Engineering a nanobody against a zinc ribbon protein

The target is a zinc ribbon domain-containing protein from a Clostridiaceae bacterium. Its site consists mostly of loops, with contributions from helices and a strand.

Target sequence: MSQKYILSCNQCNYSSEFKIGKSSNQEAWIEKLKVQIRENRFGEETRLFLENHPDVKINAFWAVYTCPSCGRIRQRVRMRMESAEKSFAYRNYCDDCGARMAQVSDIMHVHCPSCKQPLIVETF

Starting nanobody sequence: QVQLVESGGGSVQPGESLRLSCQASGRLSDFVIVAWYRQAPGKQRELVARIGKNGSTEYGDSAWGRFTISRDNTRNTVYLQMTSLNVEDTAVYYCNGLFIAYGGDPNIKEYWGRGTQVTVSS

Co-folded model of the target and the binder:
């Protein structure tokens, strides 16, 4: 199950909601992700890995990412694929600037993308 | 419809240098990432270099230290400067442009050039 977080800035109008965690029907979601991978929605490197390794185990969940270049905060899929011989970690890139995004390990320590102040975190 | 056109390929000897260019028919700045891939005969396509709209770069294992990717939005062009070429660099080199849609589900859109041949032989 996923957990919802609201991150807000007490200095500006920034506020956004994020989910972290697995789907309530994880098995069905993994099958949907495989379809999306085959449709090239995760890019060619991801599609080729799945095509060449049909026995992969996929570990995926929603996560929060930040862009180290522009400070954007995004909810993205964190996905790893593992076969007997090889593994693949999907890389999330910023949709504004193209920098490689970093997964947030501590949701309580995220900064506002506009004013750079620490965000207030609420859970539901 | 955006098109990507590669140029600058050719035949060179080991140790020589070559500069590839990728020109977009639309605005290059509309791609958040532009990349060079290559494919040698009988091998899978592999990443050579990637450059983001902000100028950040990543290099594939085979290119690190020898190749440099750069982006010139005013000329609508991405370059791959290749130095110290060896026989293993022989491949078709492809330009790739990438949009990332922001929303719930991921939706990457990729555009590919037709490729340019690089041949390194003694």
């Amino acid at each position: 199950m996923s957990q919802k977080y609201i991150l807000s800035c007490n200095q500006c109008n920034y506020s956004s909601e994020f989910k972290i965690g697995k789907s309530s029907n994880q098995e069905a979601w993994i099958e949907k992700l495989k379809v999306q991978i085959r449709e090239n929605r995760f890019g060619e490197e991801t599609r080729l890995f799945l095509e060449n390794h049909p026995d992969v185990k996929i570990n995926a969940f929603w996560a929060v990412y930040t862009c180290p270049s522009c400070g954007r905060i995004r909810q993205r899929v964190r996905m790893r694929m593992e076969s007997a011989e090889k593994s693949f970690a999907y890389r999330n890139y910023c949709d504004d600037c193209g920098a490689r995004m970093a997964q947030v390990s501590d949701i309580m320590h995220v900064h506002c993308p506009s004013c750079k102040q620490p965000l207030i975190v609420e859970t539901f | 419809q955006v098109q990507l056109v590669e140029s600058g390929g050719g035949s060179v000897q080991p140790g020589e240098s070559l500069r590839l260019s990728c020109q977009a028919s639309g605005r290059l700045s509309d791609f958040v990432i532009v990349a060079w891939y290559r494919q040698a005969p009988g091998k899978q396509r592999e990443l050579v270099a990637r450059i983001g709209k902000n100028g950040s770069t990543e290099y594939g294992d085979s290119a690190w230290g020898r190749f440099t990717i750069s982006r010139d939005n005013t000329r609508n062009t991405v370059y791959l400067q290749m130095t110290s070429l060896n026989v293993e660099d022989t491949a078709v080199y492809y330009c790739n442009g990438l949009f990332i849609a922001y929303g719930g589900d991921p939706n990457i859109k990729e555009y590919w050039g037709r490729g340019t041949q690089v041949t390194v032989s003694s």

Numbering is sequential along each chain. One part of the target site runs from N40 through R41 and F42 to the acidic E44 and E45. Another presents the basic R74 and R76, and a cysteine-bearing loop runs from Y90 to R100. Nothing here is assayed: all structures and effects on binding are a model's predictions. Each candidate is compared with the parent sequence, the best design so far. Replacements are always in the binder and come in groups, so their separate effects can only be inferred.

1. The first candidate changes G to S at position 52, S to A at 56 and I to G at 108. G52 and S56 graze the target loop around G98, while I108 lies against target R41 and F42 and shares a backbone hydrogen bond with R41. It scores far below the parent sequence. No reliable pose emerges, but glycine at 108 plausibly sacrifices packing and loosens CDR3.

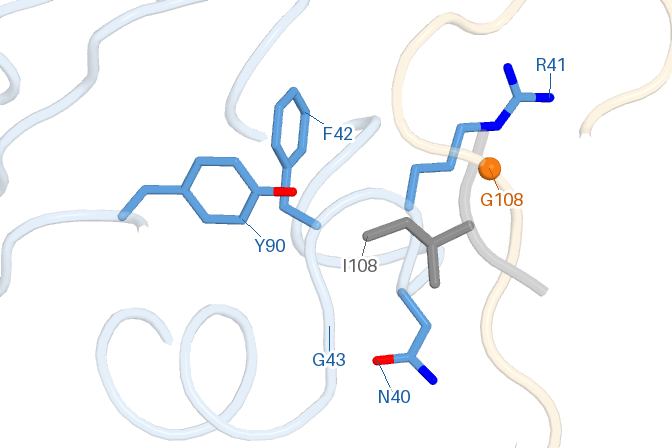
I to G at position 108 near target R41 and F42, with the old side chain gray, the new residue orange and target residues blue. These views use one predicted model apiece and draw its polar contacts as dashes; the text follows the consensus of the predictions, so the two can differ.

2. Next come N to Q at position 54, I to A at 100 and Y to I at 102. N54 hydrogen-bonds to target S69 and C97, I100 rests on target Y93 and D95, and Y102 meets target R74. Computed binding goes down sharply. The binder cannot be placed with confidence; one possible cause is that alanine covers much less of Y93.

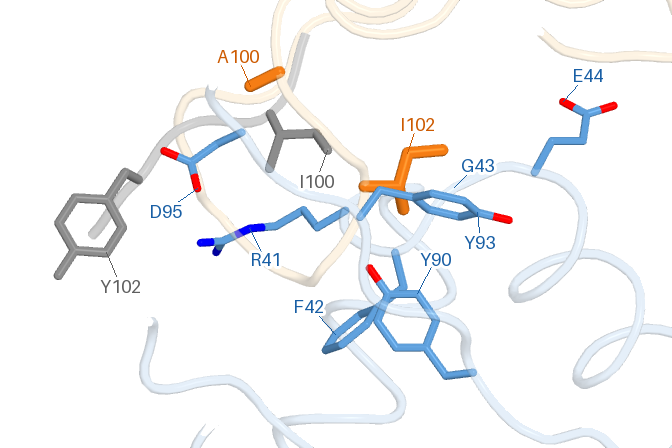
Y to I at position 102 and I to A at 100, with target F42, Y93 and D95.

3. This candidate carries Y to D at position 102, P to Y at 106 and E to D at 110. Y102 leans on target R74, P106 on target F42, and E110 hydrogen-bonds to target N40 and the backbone of E44. The modelled interface improves, and this becomes the parent sequence. D102 forms salt bridges with target R74 and R76. Y106 covers target F42, R76 and Y90 and hydrogen-bonds to R41 and Y90, while D110 keeps the N40 bond. Complementary charge and broader packing probably outweigh a lost salt bridge between binder D105 and target K32.

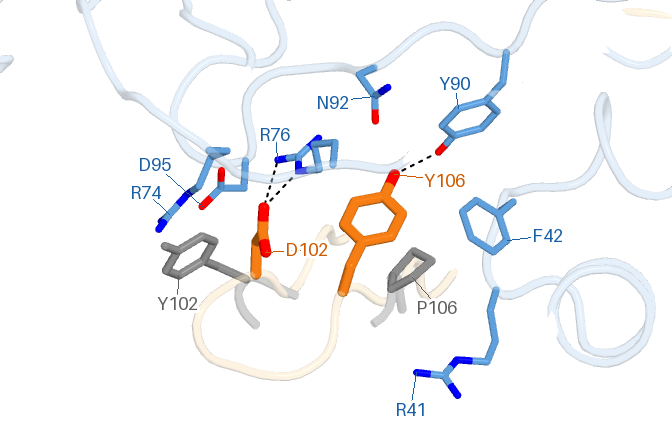
Y to D at position 102 and P to Y at 106, with target F42, R74, R76 and Y90.

4. The replacements are I to S at position 100, Y to P at 106 and I to V at 108. On the target, I100 contacts Y93 and D95, Y106 spans F42, R76 and Y90, and I108 covers F42 and G43. The combination is computed to be strongly unfavorable. S100 finds no lasting contact, P106 only brushes target R41, and V108 touches R41 without the backbone bond. The likely cost is lost packing on both Y93 and F42.

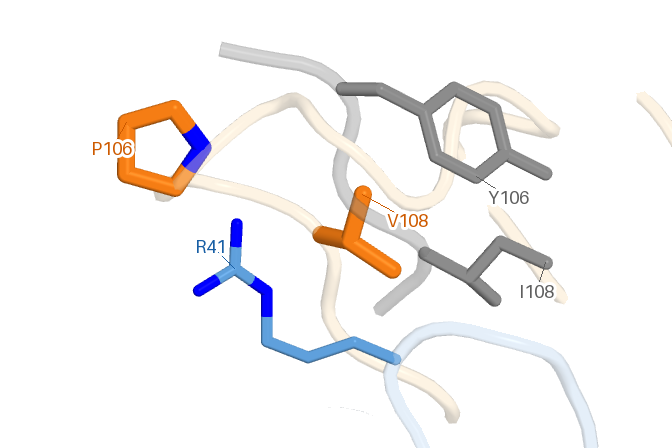
Y to P at position 106 and I to V at 108, beside target R41.

5. Here the changes are V to K at position 32, I to V at 33 and N to D at 107. V32 sits against target D95, D96 and C97, I33 against target Y93 and G98, and N107 hydrogen-bonds to target R41. They are predicted to destabilize the complex greatly. Both new charges look complementary to their neighbors, and without a dependable pose the contacts cannot explain the result.

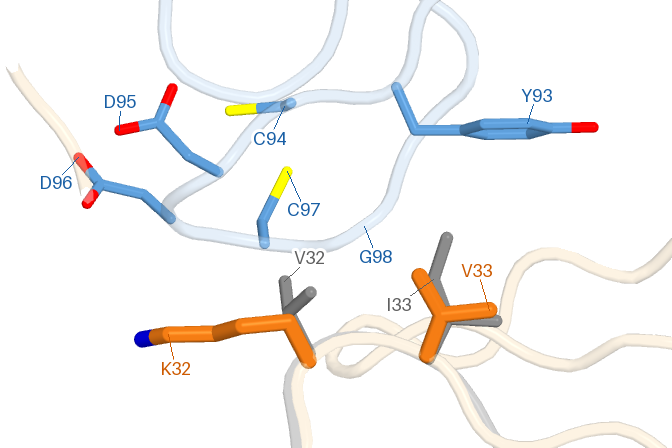
V to K at position 32 and I to V at 33, along target Y93 to G98.

6. The candidate changes D to W at position 102, Y to A at 106 and I to V at 108. D102 pairs with target R74 and R76, while Y106 and I108 share target F42. Computed binding goes down. W102 still lies on R74 but cannot form salt bridges. A106 touches target Q36, R41 and F42 but misses R76 and Y90, and V108 loses target G43. Lost charge pairing and shorter reach may both contribute.

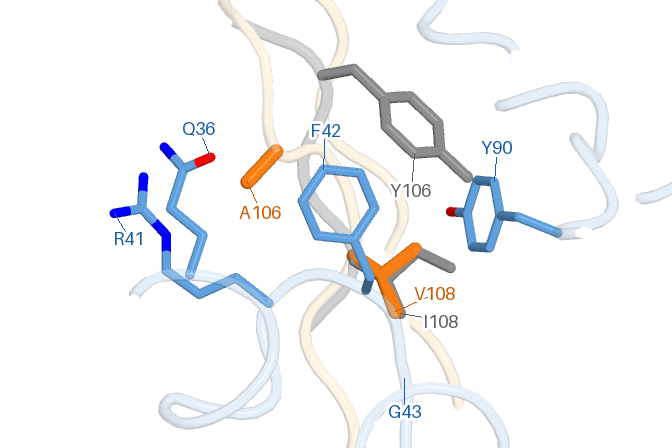
Y to A at position 106 and I to V at 108, with target Q36, R41 and F42.

7. R to V at position 50 joins E to W at 58 and N to Q at 107. R50 and E58 both hydrogen-bond to target Y93 and form salt bridges with target E45 and R100, respectively; N107 bonds to target R41. The candidate scores far below the parent sequence. Its pose is uncertain, but valine and tryptophan cannot rebuild the charged network around Y93, a likely cause.

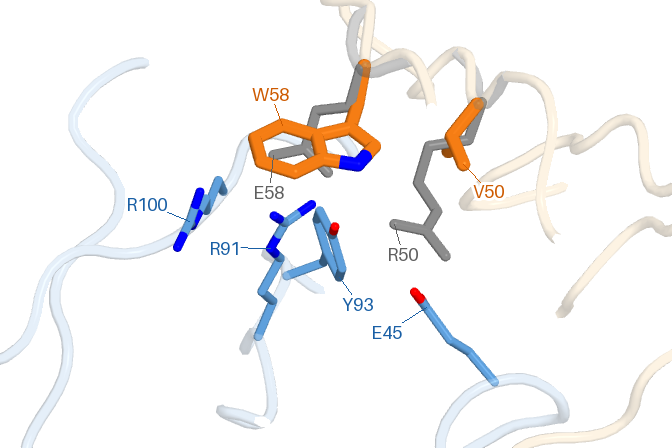
E to W at position 58 and R to V at 50, with target E45, R91, Y93 and R100.

8. The next set is I to L at position 33, S to L at 56 and Y to F at 106. I33 contacts target Y93 and G98, S56 skims target G98 and A99, and Y106 hydrogen-bonds to target Y90. The modelled interface deteriorates markedly. L33 keeps the same partners, L56 has no stable contact, and F106 retains target F42 and R76 but loses Y90. These modest contact changes do not account for so large a drop.

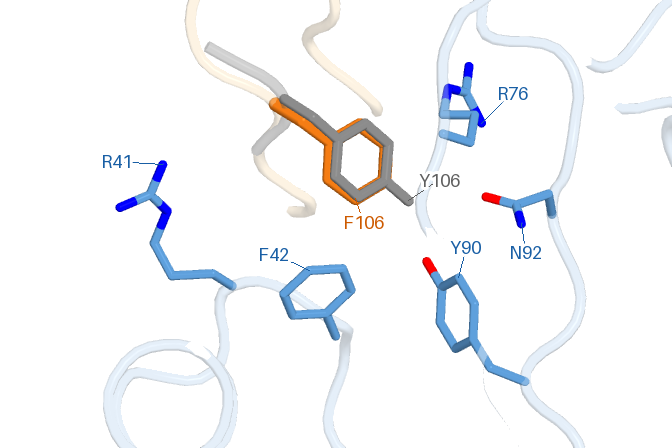
Y to F at position 106, among target F42, R76 and Y90.

9. This candidate combines G to A at position 52, Y to P at 106 and D to S at 110. G52 lightly touches target C97 and G98, Y106 covers target F42, R76 and Y90, and D110 bonds to target N40. Computed binding is essentially unchanged, and the parent sequence stays. A52 settles on G98, P106 meets target F42 and V77, and S110 only grazes N40. Binder D105 regains its salt bridge with target K32, so gains may offset losses. Proline at 106 alone is thus unlikely to explain candidate 4.

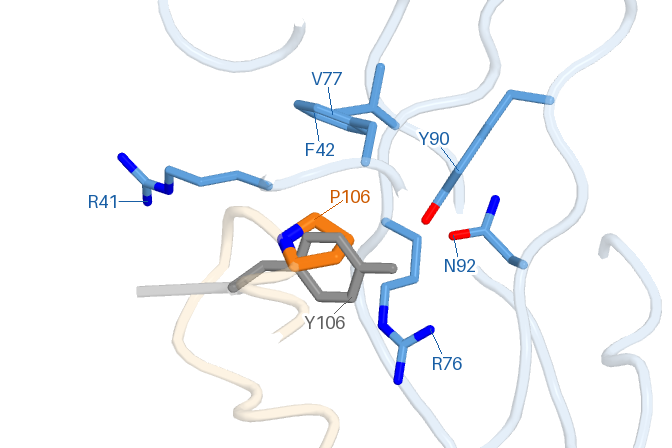
Y to P at position 106, with target F42, R76, V77 and Y90.

10. The replacements are D to T at position 105, I to R at 108 and D to P at 110. D105 brushes target R41, I108 bonds to its backbone, and D110 bonds to target N40 close to the like-charged E44. They are predicted to stabilize the complex and are carried forward. T105 hydrogen-bonds to R41, R108 lies against it, and binder Y106 gains a backbone bond to it, although binder D102 loses its salt bridges. P110 hardly reaches N40. A closer fit around R41 and less repulsion from E44 are plausible reasons.

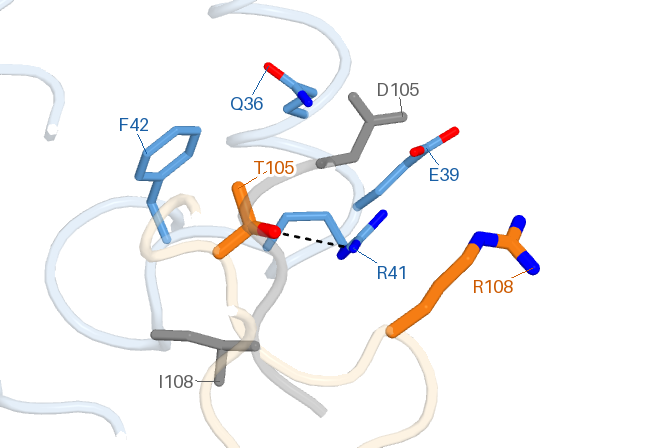
I to R at position 108 and D to T at 105, with target Q36, E39, R41 and F42.

11. Next are E to G at position 58, D to S at 102 and G to P at 103. E58 engages target R91, Y93 and R100, D102 lies near target D95, and G103 skirts target Q75 and R76. Computed binding goes down steeply. No trustworthy pose results; losing the E58 salt bridges or constraining the backbone with proline could be responsible.

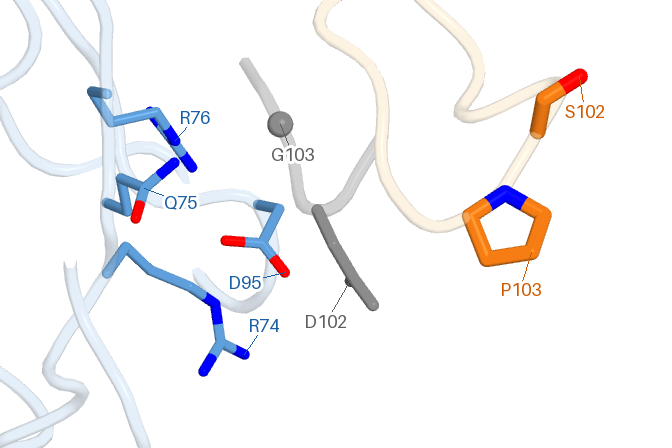
D to S at position 102 and G to P at 103, with target R74, Q75, R76 and D95.

12. The candidate changes R to V at position 50, I to Y at 100 and T to D at 105. On the target, R50 holds E45 and Y93, I100 contacts Y93 and D95, and T105 meets R41 and F42. This is computed to be highly unfavorable. The binder's placement is unresolved, but valine forfeits the E45 salt bridge and tyrosine may crowd Y93.

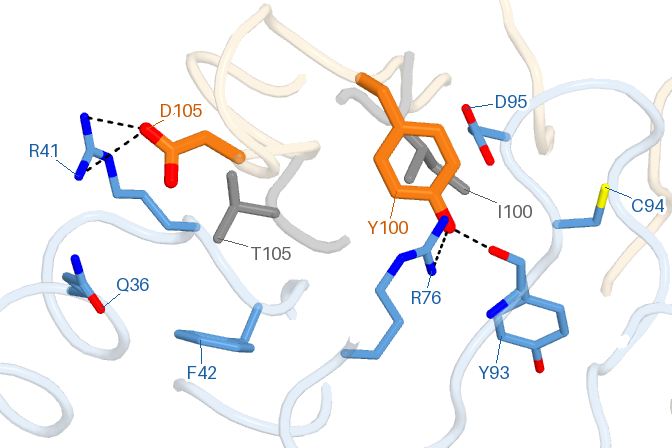
I to Y at position 100 and T to D at 105, with target R41, F42, Y93 and D95.

13. S to D at position 56 accompanies D to N at 102 and Y to L at 106. S56 grazes target G98 and A99, D102 neighbors target D95, and Y106 lies across target R41, F42 and G43. The candidate scores below the parent sequence. D56 remains peripheral, while N102 touches target R74 and makes a backbone hydrogen bond with R76. L106 keeps only R41, and binder T105 loses its bond there. Reduced packing may outweigh any relief of repulsion from D95.

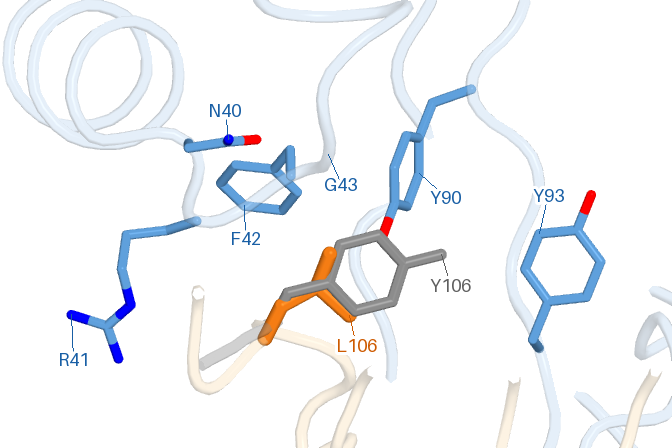
Y to L at position 106, with target R41, F42 and G43.

14. The set here is L to E at position 98, G to P at 104 and T to D at 105. L98 has no persistent target contact, G104 skims target R41, R76 and Y90, and T105 hydrogen-bonds to R41. Computed binding goes up, giving a new parent sequence. E98 just reaches target G43 and E44, P104 makes no lasting contact, and D105 has a backbone hydrogen bond with R41. Elsewhere, binder R45 gains a salt bridge with target E44, while binder V32 and N54 shed some contacts. The benefit may be indirect, perhaps through proline shaping CDR3.

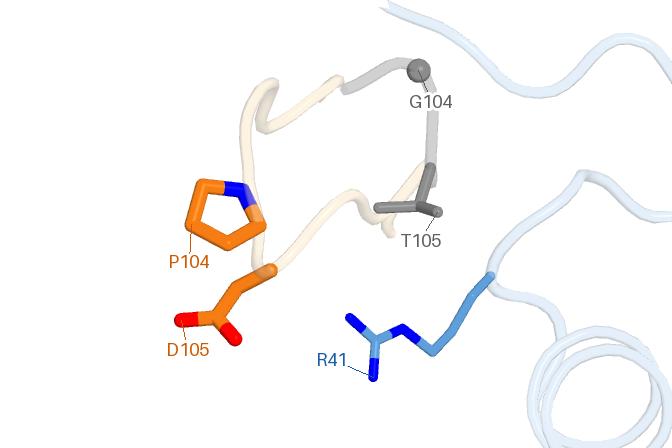
T to D at position 105 and G to P at 104, beside target R41.

15. This candidate carries I to L at position 33, R to S at 50 and P to K at 110. I33 and R50 both rest on target Y93, R50 pairs with target E45, and P110 sits on target N40. It is predicted to destabilize the complex severely. No convincing pose is found, as with the other candidates lacking R50, which suggests that this arginine helps anchor the binder.

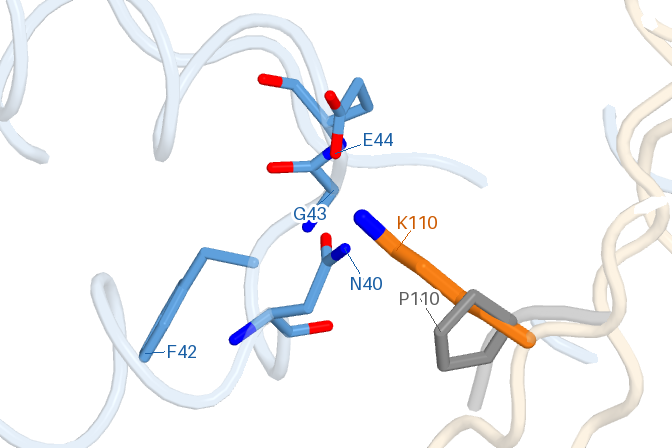
P to K at position 110, with target N40, F42, G43 and E44.

16. The replacements are I to F at position 33, S to Q at 56 and I to V at 100. Both isoleucines contact target Y93, and S56 brushes target G98 and A99. The modelled interface deteriorates greatly. F33 still meets Y93 and Q56 grazes target R100, but V100 keeps only target D95. Binder R50 loses its packing against Y93, and binder K53 its backbone bond with target C97. Extra bulk at 33 and less at 100 may shift the fit against this loop.

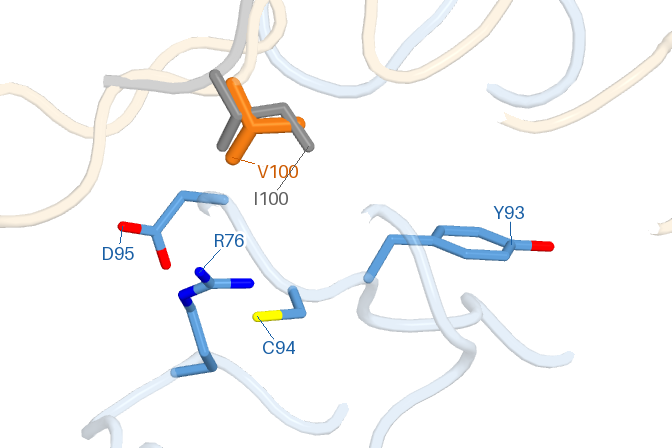
I to V at position 100, with target R76, Y93, C94 and D95.

Candidate 14 is the best design overall, scoring far above the start with a confidently predicted interface. It differs from the start in having E98, D102, P104, Y106, R108 and P110.

Final sequence: QVQLVESGGGSVQPGESLRLSCQASGRLSDFVIVAWYRQAPGKQRELVARIGKNGSTEYGDSAWGRFTISRDNTRNTVYLQMTSLNVEDTAVYYCNGEFIADGPDYNRKPYWGRGTQVTVSS

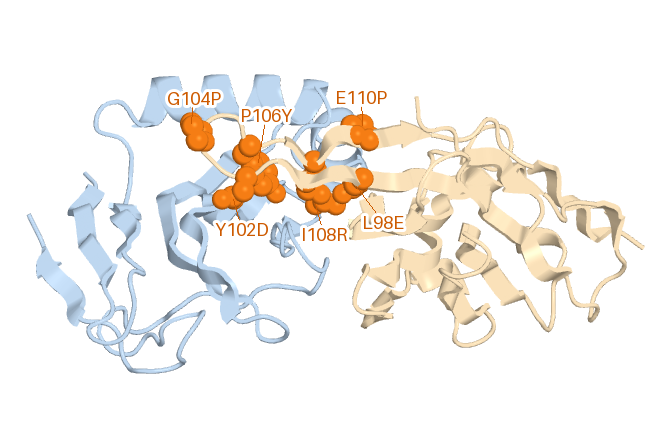
The final complex, with the target pale blue, the binder pale orange and side chains that differ from the start as orange spheres.

The predictions favor a binder that surrounds target Y93. Isoleucines at 33 and 100 supply nonpolar packing, while arginine at 50 and glutamate at 58 hydrogen-bond to it and pair with target E45 and R91. The backbones of binder K53 and N54 hold target C97, and framework Y37, R45 and W112 cover target E44.

In CDR3 they favor aspartate at 102 facing target R74 and R76, tyrosine at 106 and a long arginine at 108 against target R41, F42 and Y90, and proline at 110, uncharged beside target E44. Glutamate at 98 and proline at 104 are supported only as part of a group. Position 105 accepts aspartate or threonine, and 106 tolerates proline in one setting.

The changes to avoid are removing the charges at 50 and 58, reshaping either isoleucine even conservatively, and shortening the side chain at 108. Every candidate that does so scores below its parent sequence, as does every one that replaces binder S56, D102 or N107, although none of these replacements is tested alone.